# Antibody design against a DUF2809 domain-containing protein from Cyanophyceae

Target, whose residues carry no prefix: MQLNIKVYRYWLYGSLIVIVPLGMATKFYRGWGEWWINDYAGGILYEILWMILVALAWPKLRLWKVAIAVFLFTSFLEILQLWHPPLLQALRSTLLGKLILGTTFVGWDFPHYAIGCGLGWLALYRLQKALTHS

Starting antibody Fv, with heavy (H:) and light (L:) chains each numbered sequentially: VH: QVQLQESGPGLVKPSETLSLTCSVSGASIDYSDLIWIRQPAGKGLEWIGRFTEYAPPTYNPSLRSRVTMSVDTSKNQFSLKLTSVTAADTAVYYCARLVIPLFRSGREEYWGQGTLVTVSS VL: DIQMTQSPATLSASVGDRVSITCRASQSVFFGLAWYQQKPGKAPKLLIYKAHILQSGVPSRFSGSGSGSEFTLTISSLQPDDFAIYYCQQDFITPYTFGQGTKVEIK

The predicted pose of the binder on its target:
């Protein structure tokens, strides 16, 4: 009962096509709950995005390891936002740099990162289970 | 350097329409929250409304029937119109621009210097 | 509309003092609260958003705390540049509303 890596990657690419526009859309939502959706829903989706990217690069890596690695990586990036050397500020001036490095430390992001990793783990677990004949 | 500047008549007669324009330099107003706030002399701040191009504009209910916001992206400007003004509408009017970074937390907020509009005959 | 009530209305303090300003909302705004500083003839300047997040470029002596309906802005060691009027604003539900302001002045 082996996971078909090609099919798994196919679904992971499909998931990127969904998650990226959804993450961008959280910043444009205006209505009830916008205060949370604009600031924190994006962080949850950011973690899921990173889990998909890591799974694409290492599709055989155990999902709990992916979740922990992503949480630790993004937590490091969050703390790194407190540090403002010229090189990092130059990178942060680009769109990609803002998406990856960010610009503002928010302590409340850590619980939301944990939620995102949990939801990402569950989603990838269900996908792998669905793609494995049992 | 992002700068906002309000412009318009400093004096408006009662019952006429107050019209202000905010000019933005140093950045595009596309995909931004465009905001007007006012402050009567020696008093607190009153939020007037928010315009976004990707959602319906939101106005303060106390002003909703008299207020209209518009945007001219070719001039990188946004405007406020307040109809049927009275002396109670005399205030300093501020424009502001808010940007929320994609995917990450943060907030970029820029204010104009303010312009006094007096409603008097 | 959510009413925002600040206390005290006026606060007299000396340079180096620790000062605190309280803001109370008429209903829960969770963490949707901002603090602004305004000096005469100038636009308000954002200090704190989401109740506790320090805006870039704001000195670390400013801090915010609280959630729900009661919030506090604290200046750990008051400086000459800090004598101004401070406003809280809820940005949880439109219309966004401001407190009436707290004037911090020299004792």
């Amino acid at each position: 009962m082996q996971l078909n890596i090609k099919v798994y990657r196919y679904w992971l690419y499909g998931s990127l096509i969904v998650i990226v526009p959804l993450g961008m859309a959280t910043k444009f939502y205006r209505g009830w709950g916008e205060w949370w959706i604009n600031d924190y829903a994006g962080g949850i989706l950011y973690e899921i995005l990173w889990m998909i990217l890591v799974a694409l690069a290492w599709p055989k890596l155990r999902l709990w390891k992916v979740a922990i690695a992503v949480f630790l990586f993004t937590s490091f990036l969050e703390i790194l936002q407190l540090w403002h050397p010229p090189l990092l500020q130059a990178l942060r001036s680009t769109l990609l740099g803002k998406l990856i490095l960010g610009t503002t430390f928010v302590g409340w992001d850590f619980p939301h990162y944990a939620i995102g990793c949990g939801l990402g783990w569950l989603a990838l677990y269900r996908l792998q289970k669905a793609l494995t004949h049992s | 350097q992002v700068q906002l500047q309000e412009s318009g008549p400093g004096l408006v007669k009662p019952s006429e329409t107050l019209s202000l324009t905010c000019s933005v330099s140093g950045a595009s107003i596309d995909y931004s929250d465009l905001i007007w706030i006012r402050q009567p002399a020696g008093k607190g701040l009153e939020w007037i409304g928010r315009f976004t191009e990707y959602a319906p504009p939101t106005y303060n209910p106390s002003l909703r029937s008299r207020v209209t916001m518009s945007v001219d992206t070719s001039k990188n400007q946004f405007s406020l119109k307040l109809t049927s003004v009275t002396a109670a509408d005399t205030a300093v009017y501020y424009c502001a621009r808010l940007v929320i970074p994609l995917f990450r937390s943060g907030r970029e907020e820029y204010w104009g210097q303010g312009t006094l509009v007096t409603v008097s005959s | 509309d959510i009413q925002m009530t600040q206390s005290p209305a006026t606060l007299s303090a000396s340079v180096g003092d620790r000062v605190s300003i309280t803001c109370r909302a008429s209903q829960s705004v969770f963490f949707g609260l901002a603090w602004y500083q305004q000096k005469p003839g100038k636009a308000p300047k954002l200090l704190i958003y989401k109740a506790h997040i320090l805006q870039s470029g704001v000195p670390s002596r400013f801090s915010g705390s609280g959630s729900g309906s009661e919030f506090t802005l604290t200046i750990s060691s008051l400086q000459p540049d800090d004598f101004a009027i401070y406003y809280c604003q809820q940005d949880f539900i439109t219309p966004y509303t401001f407190g009436q302001g707290t004037k911090v002045e020299i004792k």

Every structure and binding effect here comes from a computational model's assessment of the interface, and none is measured.

## The heavy loops and the W35 patch

Would dropping the variant with H:R50→I, H:L102→M and H:F103→I mean missing a better binder?

No, predicted binding declines, and the model cannot place the antibody reliably. In the starting design, H:R50 forms a salt bridge with E34, H:L102 rests on M24 and K27, and H:F103 lies among V20, G23, L45, Y46, L49 and L99. Isoleucine cannot supply that salt bridge, but any of the edits could contribute. The starting design stays.

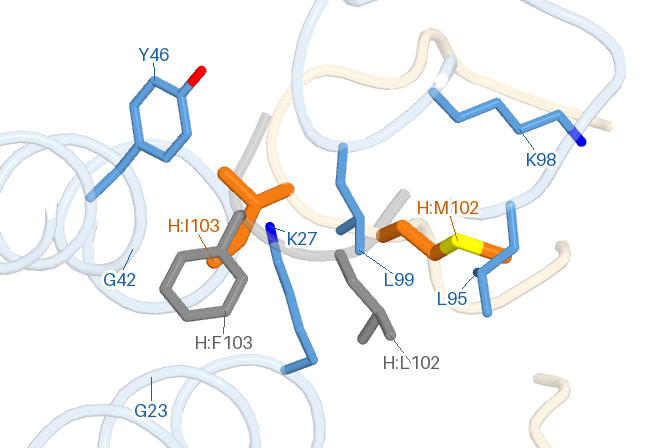
H:F103→I and H:L102→M near K27, Y46 and L99, with old side chains gray, new ones orange and target residues blue. Dashes in these pictures mark polar contacts in a single prediction; the text follows the consensus of the predictions, so the two can differ.

Is a variant with H:F103→L and L:F92→W likely to gain or lose affinity?

Likely neither, as predicted affinity holds. The smaller H:L103 keeps only L99 from the phenylalanine's hydrophobic surroundings, while the larger L:W92 adds W32 to its packing on W35. These changes may offset each other, or the phenylalanine may matter less than it appears. Neither edit is kept.

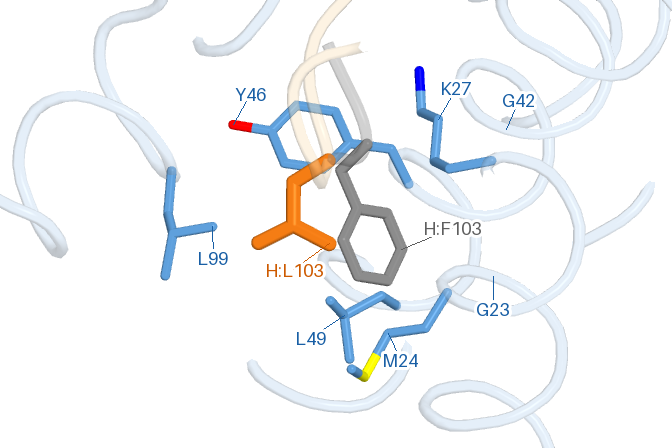
H:F103→L with G23, Y46, L49 and L99.

Would H:L102→Q with L:F31→P be preferred over the best design so far?

No, they are predicted to bind about equally. Polar H:Q102 only grazes K27, L95 and L99, and the loop's backbone hydrogen bonds to K27 disappear. L:P31 sits against W35, whereas the phenylalanine met W108. Both original side chains seem replaceable, though the edits are not adopted.

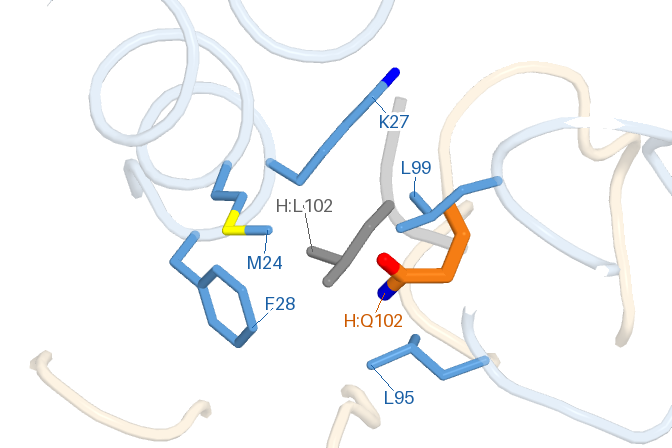
H:L102→Q with M24, K27, L95 and L99.

Do H:R104→Y and H:S105→V raise binding?

They don't; predicted binding is flat. H:R104 pairs with E78 and hydrogen-bonds to Y46 and Y113, whereas tyrosine just leans on K98. Valine lacks the serine's hydrogen bonds to D109 and the D39 backbone. New packing by H:Y54 on R30 and H:F103 on M24 and L95 may compensate, but the contacts do not really explain so little change. The starting design remains.

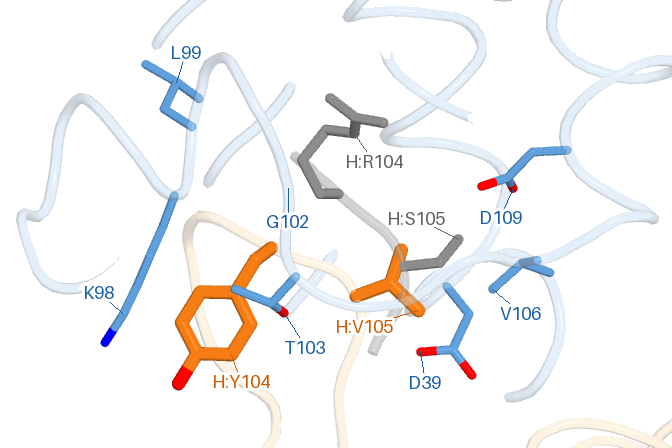
H:R104→Y and H:S105→V with D39, K98, V106 and D109.

Would passing over L:V29→I, L:F31→Q and L:F92→N mean missing a better binder?

No, this variant is expected to bind about the same, and it is set aside. Position L:29 has no steady contact with either side chain. L:Q31 packs against W35 instead of W108, and L:N92 only brushes W35, where phenylalanine packed. Aromatic rings at L:31 and L:92 therefore appear optional.

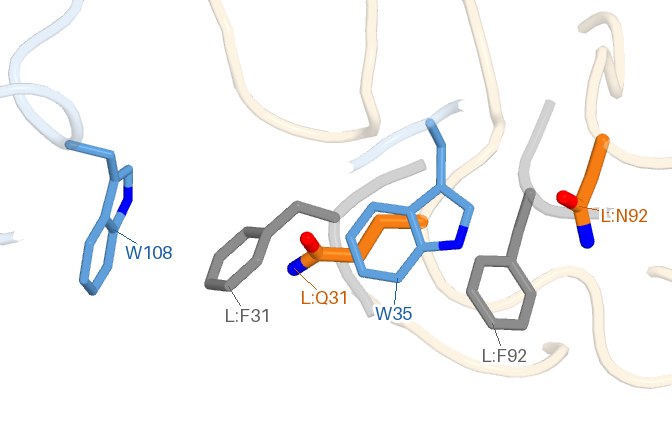
L:F92→N and L:F31→Q with W35 and W108.

## CDR-H2, CDR-H3 and their light-chain neighbors

Should affinity rise or fall with H:R50→M and H:S105→R?

It is predicted to fall, and no dependable complex emerges. Methionine is long like arginine but has no charge to pair with E34. At H:105, arginine might seem suited to D39 and D109, yet it may be too bulky for the serine's place. Both edits are discarded.

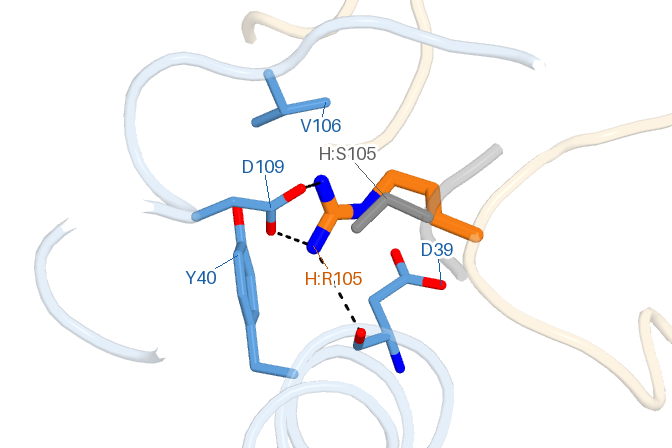
H:S105→R with D39, Y40, V106 and D109.

Would a variant with H:R50→N, H:G106→T, L:F30→Q and L:F92→V be preferred for engaging the target?

No, the best design so far is predicted to bind far better, and the variant's placement is uncertain. The edits remove the charge facing E34 and two rings that pack on W35. They also put a branched side chain where glycine skims D39 and T104. This step cannot separate those costs.

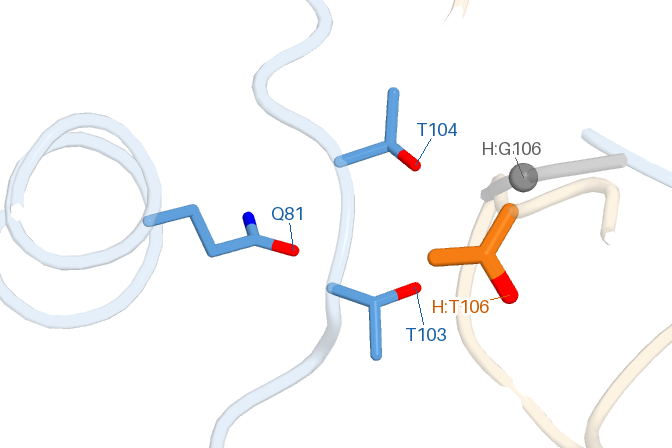
H:G106→T with Q81, T103 and T104.

Does combining H:F103→P, L:I93→T and L:T94→P raise binding?

It does in the prediction, and all three edits are carried forward. H:P103 touches M24 and L99, a smaller footprint than the phenylalanine's. H:I100 gains F28, H:L102 gains L95, and H:R104 hydrogen-bonds to the L99 backbone. Neither light position has a steady contact before or after. Proline restricts the backbone, so better loop shapes are a plausible cause, though no single edit can be credited.

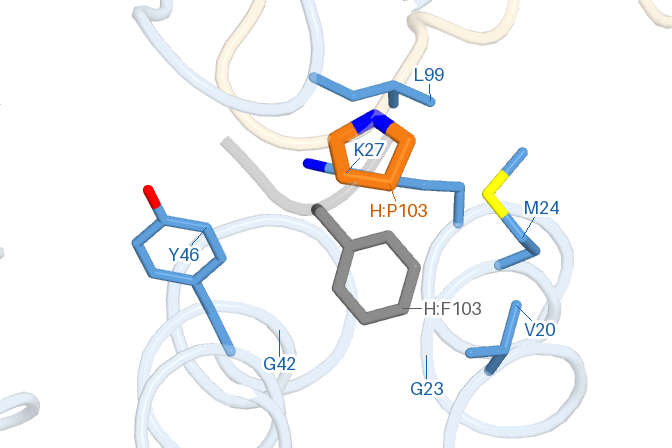
H:F103→P with V20, M24, K27, Y46 and L99.

If H:Y31→F with L:F31→Y were left out, would a better binder be missed?

No, computed binding is about the same, so the pair is left out. H:F31 packs on F28 as tyrosine did, suggesting that the hydroxyl is dispensable. L:Y31 lies against W35 and W108 and hydrogen-bonds to W108, without evident benefit.

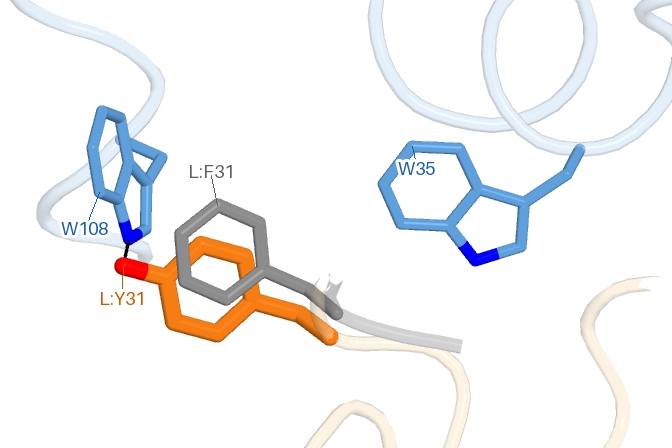
L:F31→Y with W35 and W108.

Are H:R50→Y, H:L102→F and L:Y49→W likely to gain or lose affinity?

A large loss is predicted, with no trustworthy binding arrangement, and the edits are rejected. Larger rings could crowd H:102, which packs on L95 and K98, or framework position L:49, which grazes T104. Still, isoleucine, methionine, asparagine and now tyrosine at H:50 have each accompanied a loss. That points to the E34 salt bridge, although H:R50 is never changed alone.

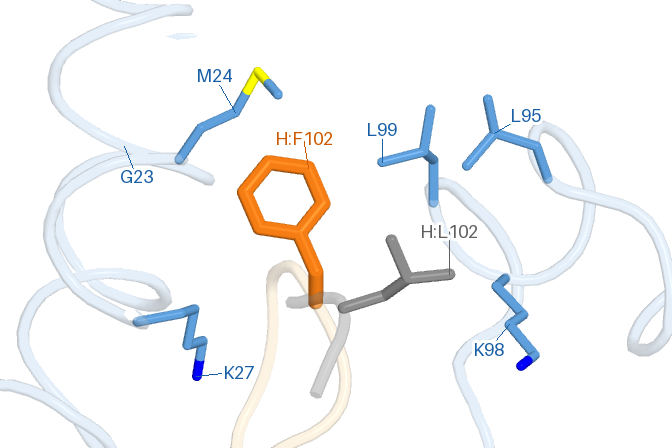
H:L102→F with K27, L95, K98 and L99.

## Around G33, W35 and W108

Would L:F92→N with L:Y96→H be preferred over the best design so far?

Yes, it is predicted to bind better, and both edits are kept. L:N92 retains packing on W35 while hydrogen-bonding to it and to the G33 backbone. A small amide can bond to exposed polar groups as a phenyl ring cannot. L:H96 only grazes E34, giving up the tyrosine's hydrogen bond. The same asparagine brought no gain in an earlier combination, so its value may depend on L:H96 or the inherited loop edits.

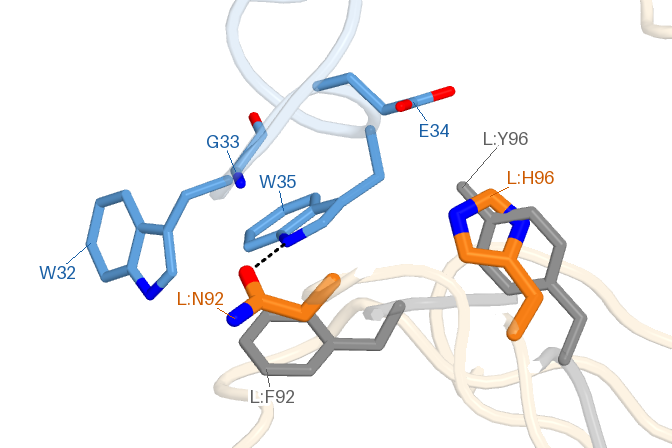
L:F92→N and L:Y96→H with W32, G33, E34 and W35.

Do L:V29→I and L:H52→S raise binding?

They don't; modelled binding is level. Either side chain at L:29 makes only glancing contact with W35. L:S52 preserves the histidine's hydrogen bond to W108 but loses its packing, which appears dispensable here. Neither edit goes forward.

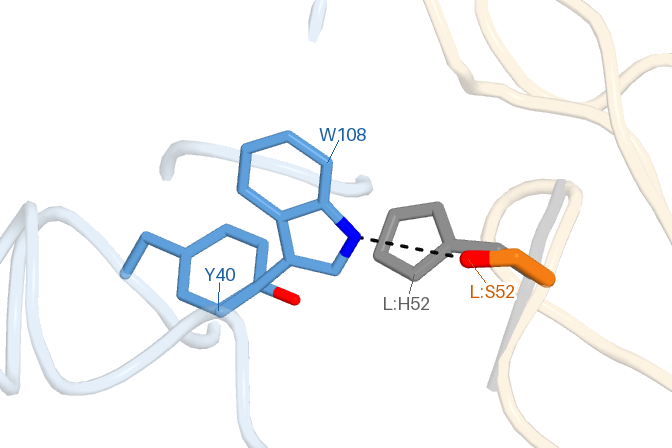
L:H52→S with Y40 and W108.

Would dropping H:R104→K, L:F31→Q and L:G32→H mean missing a better binder?

No, predicted binding declines sharply, and they are dropped. The contacts do not explain the size of the loss. H:K104 keeps the E78 salt bridge and packing on Y46 and G102, though not the hydrogen bond to the L101 backbone. L:Q31 moves from the phenylalanine's W35 contact to W108, and L:H32 packs on W35 and hydrogen-bonds to D39. Histidine may strain a loop suited to glycine, or lysine may imitate arginine imperfectly.

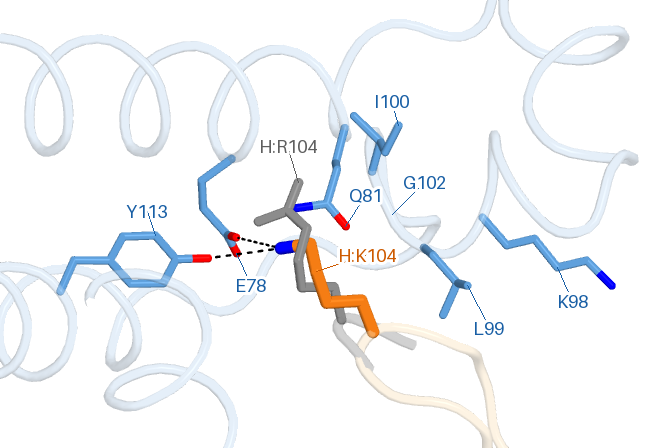
H:R104→K with E78, I100, G102 and Y113.

Is affinity likely to rise or fall with L:H52→S and L:N92→L?

It is predicted to fall, so the best design so far stands. L:L92 still packs on W35 but loses the hydrogen bonds to G33 and W35, and L:S52 this time has no steady contact. Because the serine was tolerated earlier, losing the amide is the likelier cause. Leucine is similar in size to asparagine, which suggests that polarity matters in this version of the loop.

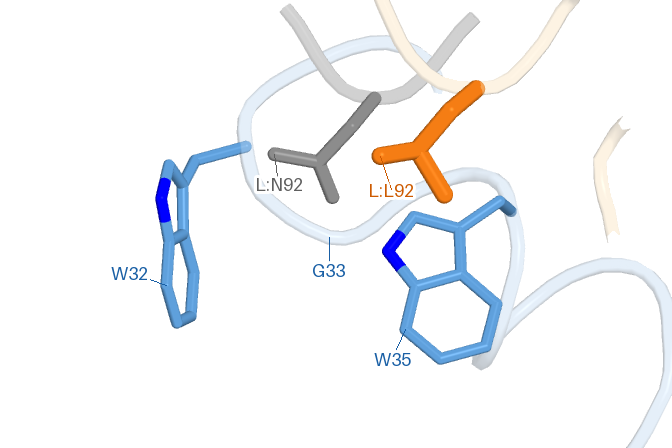
L:N92→L with W32, G33 and W35.

Would the variant with L:F31→W and L:D91→H be preferred?

No, neither it nor the best design so far has a predicted edge. L:W31 packs on W35 as phenylalanine did, and L:H91 firms up the aspartate's faint contact there. Meanwhile, L:K50 loses packing on D39 and Y40. More aromatic surface around W35 seems to offer no net gain, and the edits are not retained.

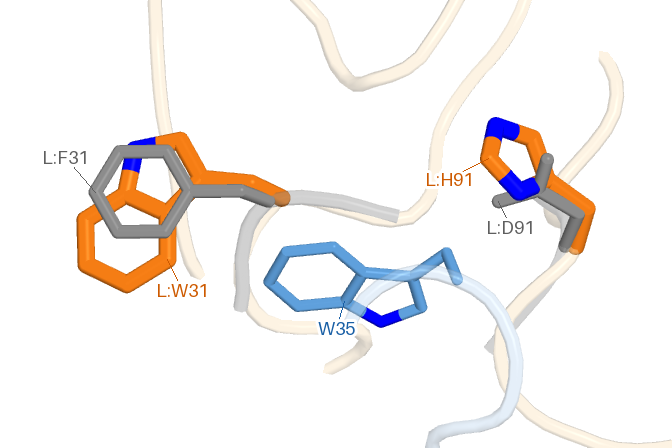
L:D91→H and L:F31→W with W35.

## CDR-H3 and the surrounding loops

Do H:D30→S, H:V99→P, H:G106→A and L:F31→Q together raise binding?

They do in the model, and all four are carried forward. H:30 and H:99 have no steady contact before or after, and H:A106 keeps the glycine's backbone hydrogen bond to T104. L:Q31 spans W35 and W108, where phenylalanine met only W35. Elsewhere, H:Y54 gains packing and a hydrogen bond with R30, and H:I100 regains K27. Proline and alanine may steady CDR-H3, but the credit belongs to the group, especially as L:Q31 also appears in neutral and weaker variants.

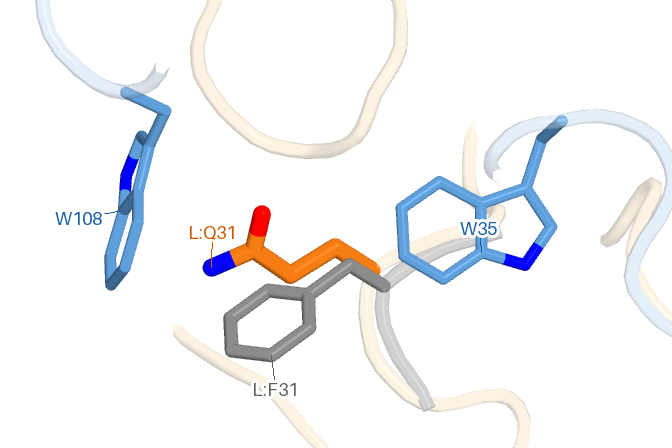
L:F31→Q with W35 and W108.

Would leaving out H:Y54→K and H:R104→E mean missing a better binder?

No, predicted binding declines, and both are left out. H:K54 loses the tyrosine's contacts with F28 and R30, perhaps repelled by the latter. H:E104 forms a salt bridge with K27 but sits near negatively charged D39. It also gives up the arginine's pairing with E78 and its hydrogen bonds to Y113 and the backbone at I100, L101, T103 and T104. Reversing the charge plausibly hurts, though neither edit is isolated.

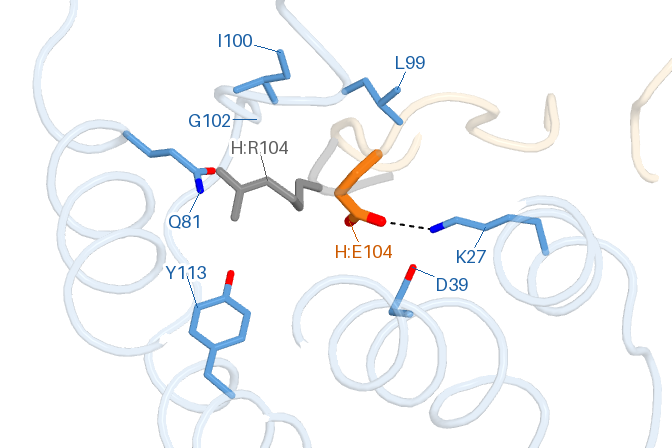
H:R104→E with K27, D39, I100, G102 and Y113.

## What this target wants

The best design overall is predicted to bind far better than the start, with a confidently modelled interface. It carries H:D30→S, H:V99→P, H:F103→P, H:G106→A, L:F31→Q, L:F92→N, L:I93→T, L:T94→P and L:Y96→H.

Final sequence: VH: QVQLQESGPGLVKPSETLSLTCSVSGASISYSDLIWIRQPAGKGLEWIGRFTEYAPPTYNPSLRSRVTMSVDTSKNQFSLKLTSVTAADTAVYYCARLPIPLPRSAREEYWGQGTLVTVSS VL: DIQMTQSPATLSASVGDRVSITCRASQSVFQGLAWYQQKPGKAPKLLIYKAHILQSGVPSRFSGSGSGSEFTLTISSLQPDDFAIYYCQQDNTPPHTFGQGTKVEIK

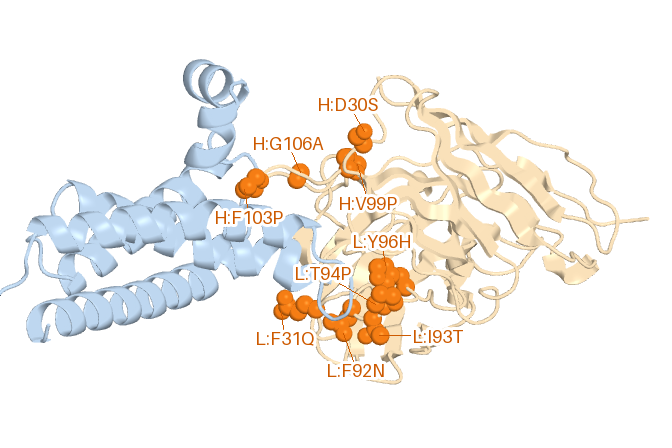
The whole final complex, with the target pale blue, the binder pale orange and side chains that differ from the start as orange spheres.

The predictions favor complementary charges: H:R50 against E34, H:D33 against R30, L:K50 against D39 and H:R104 against E78. Arginine is the best-supported choice at H:104, although tyrosine was tolerated in a variant of the starting design.

They also favor aromatic rings at H:31 and H:54 beside F28, and nonpolar side chains at H:100, H:102 and H:103 against K27, F28, L95, K98 and L99. Prolines at H:99, H:103 and L:94 and alanine at H:106 arrive in improving combinations, possibly by shaping the loops. L:93 and L:94 end up against W32 and G31, respectively.

Around W35, the favored arrangement has L:F30 for packing and a small amide at L:92, alongside L:H96, for hydrogen bonding. L:31 accepts varied side chains, and L:H52 supplies a hydrogen bond to W108.

The predictions argue against replacing H:R50, putting glutamate at H:104 with lysine at H:54, or exchanging L:N92 for leucine. Bulk at H:105, H:106 and L:32 also deserves caution. These warnings all come from combined edits, so each remains an inference.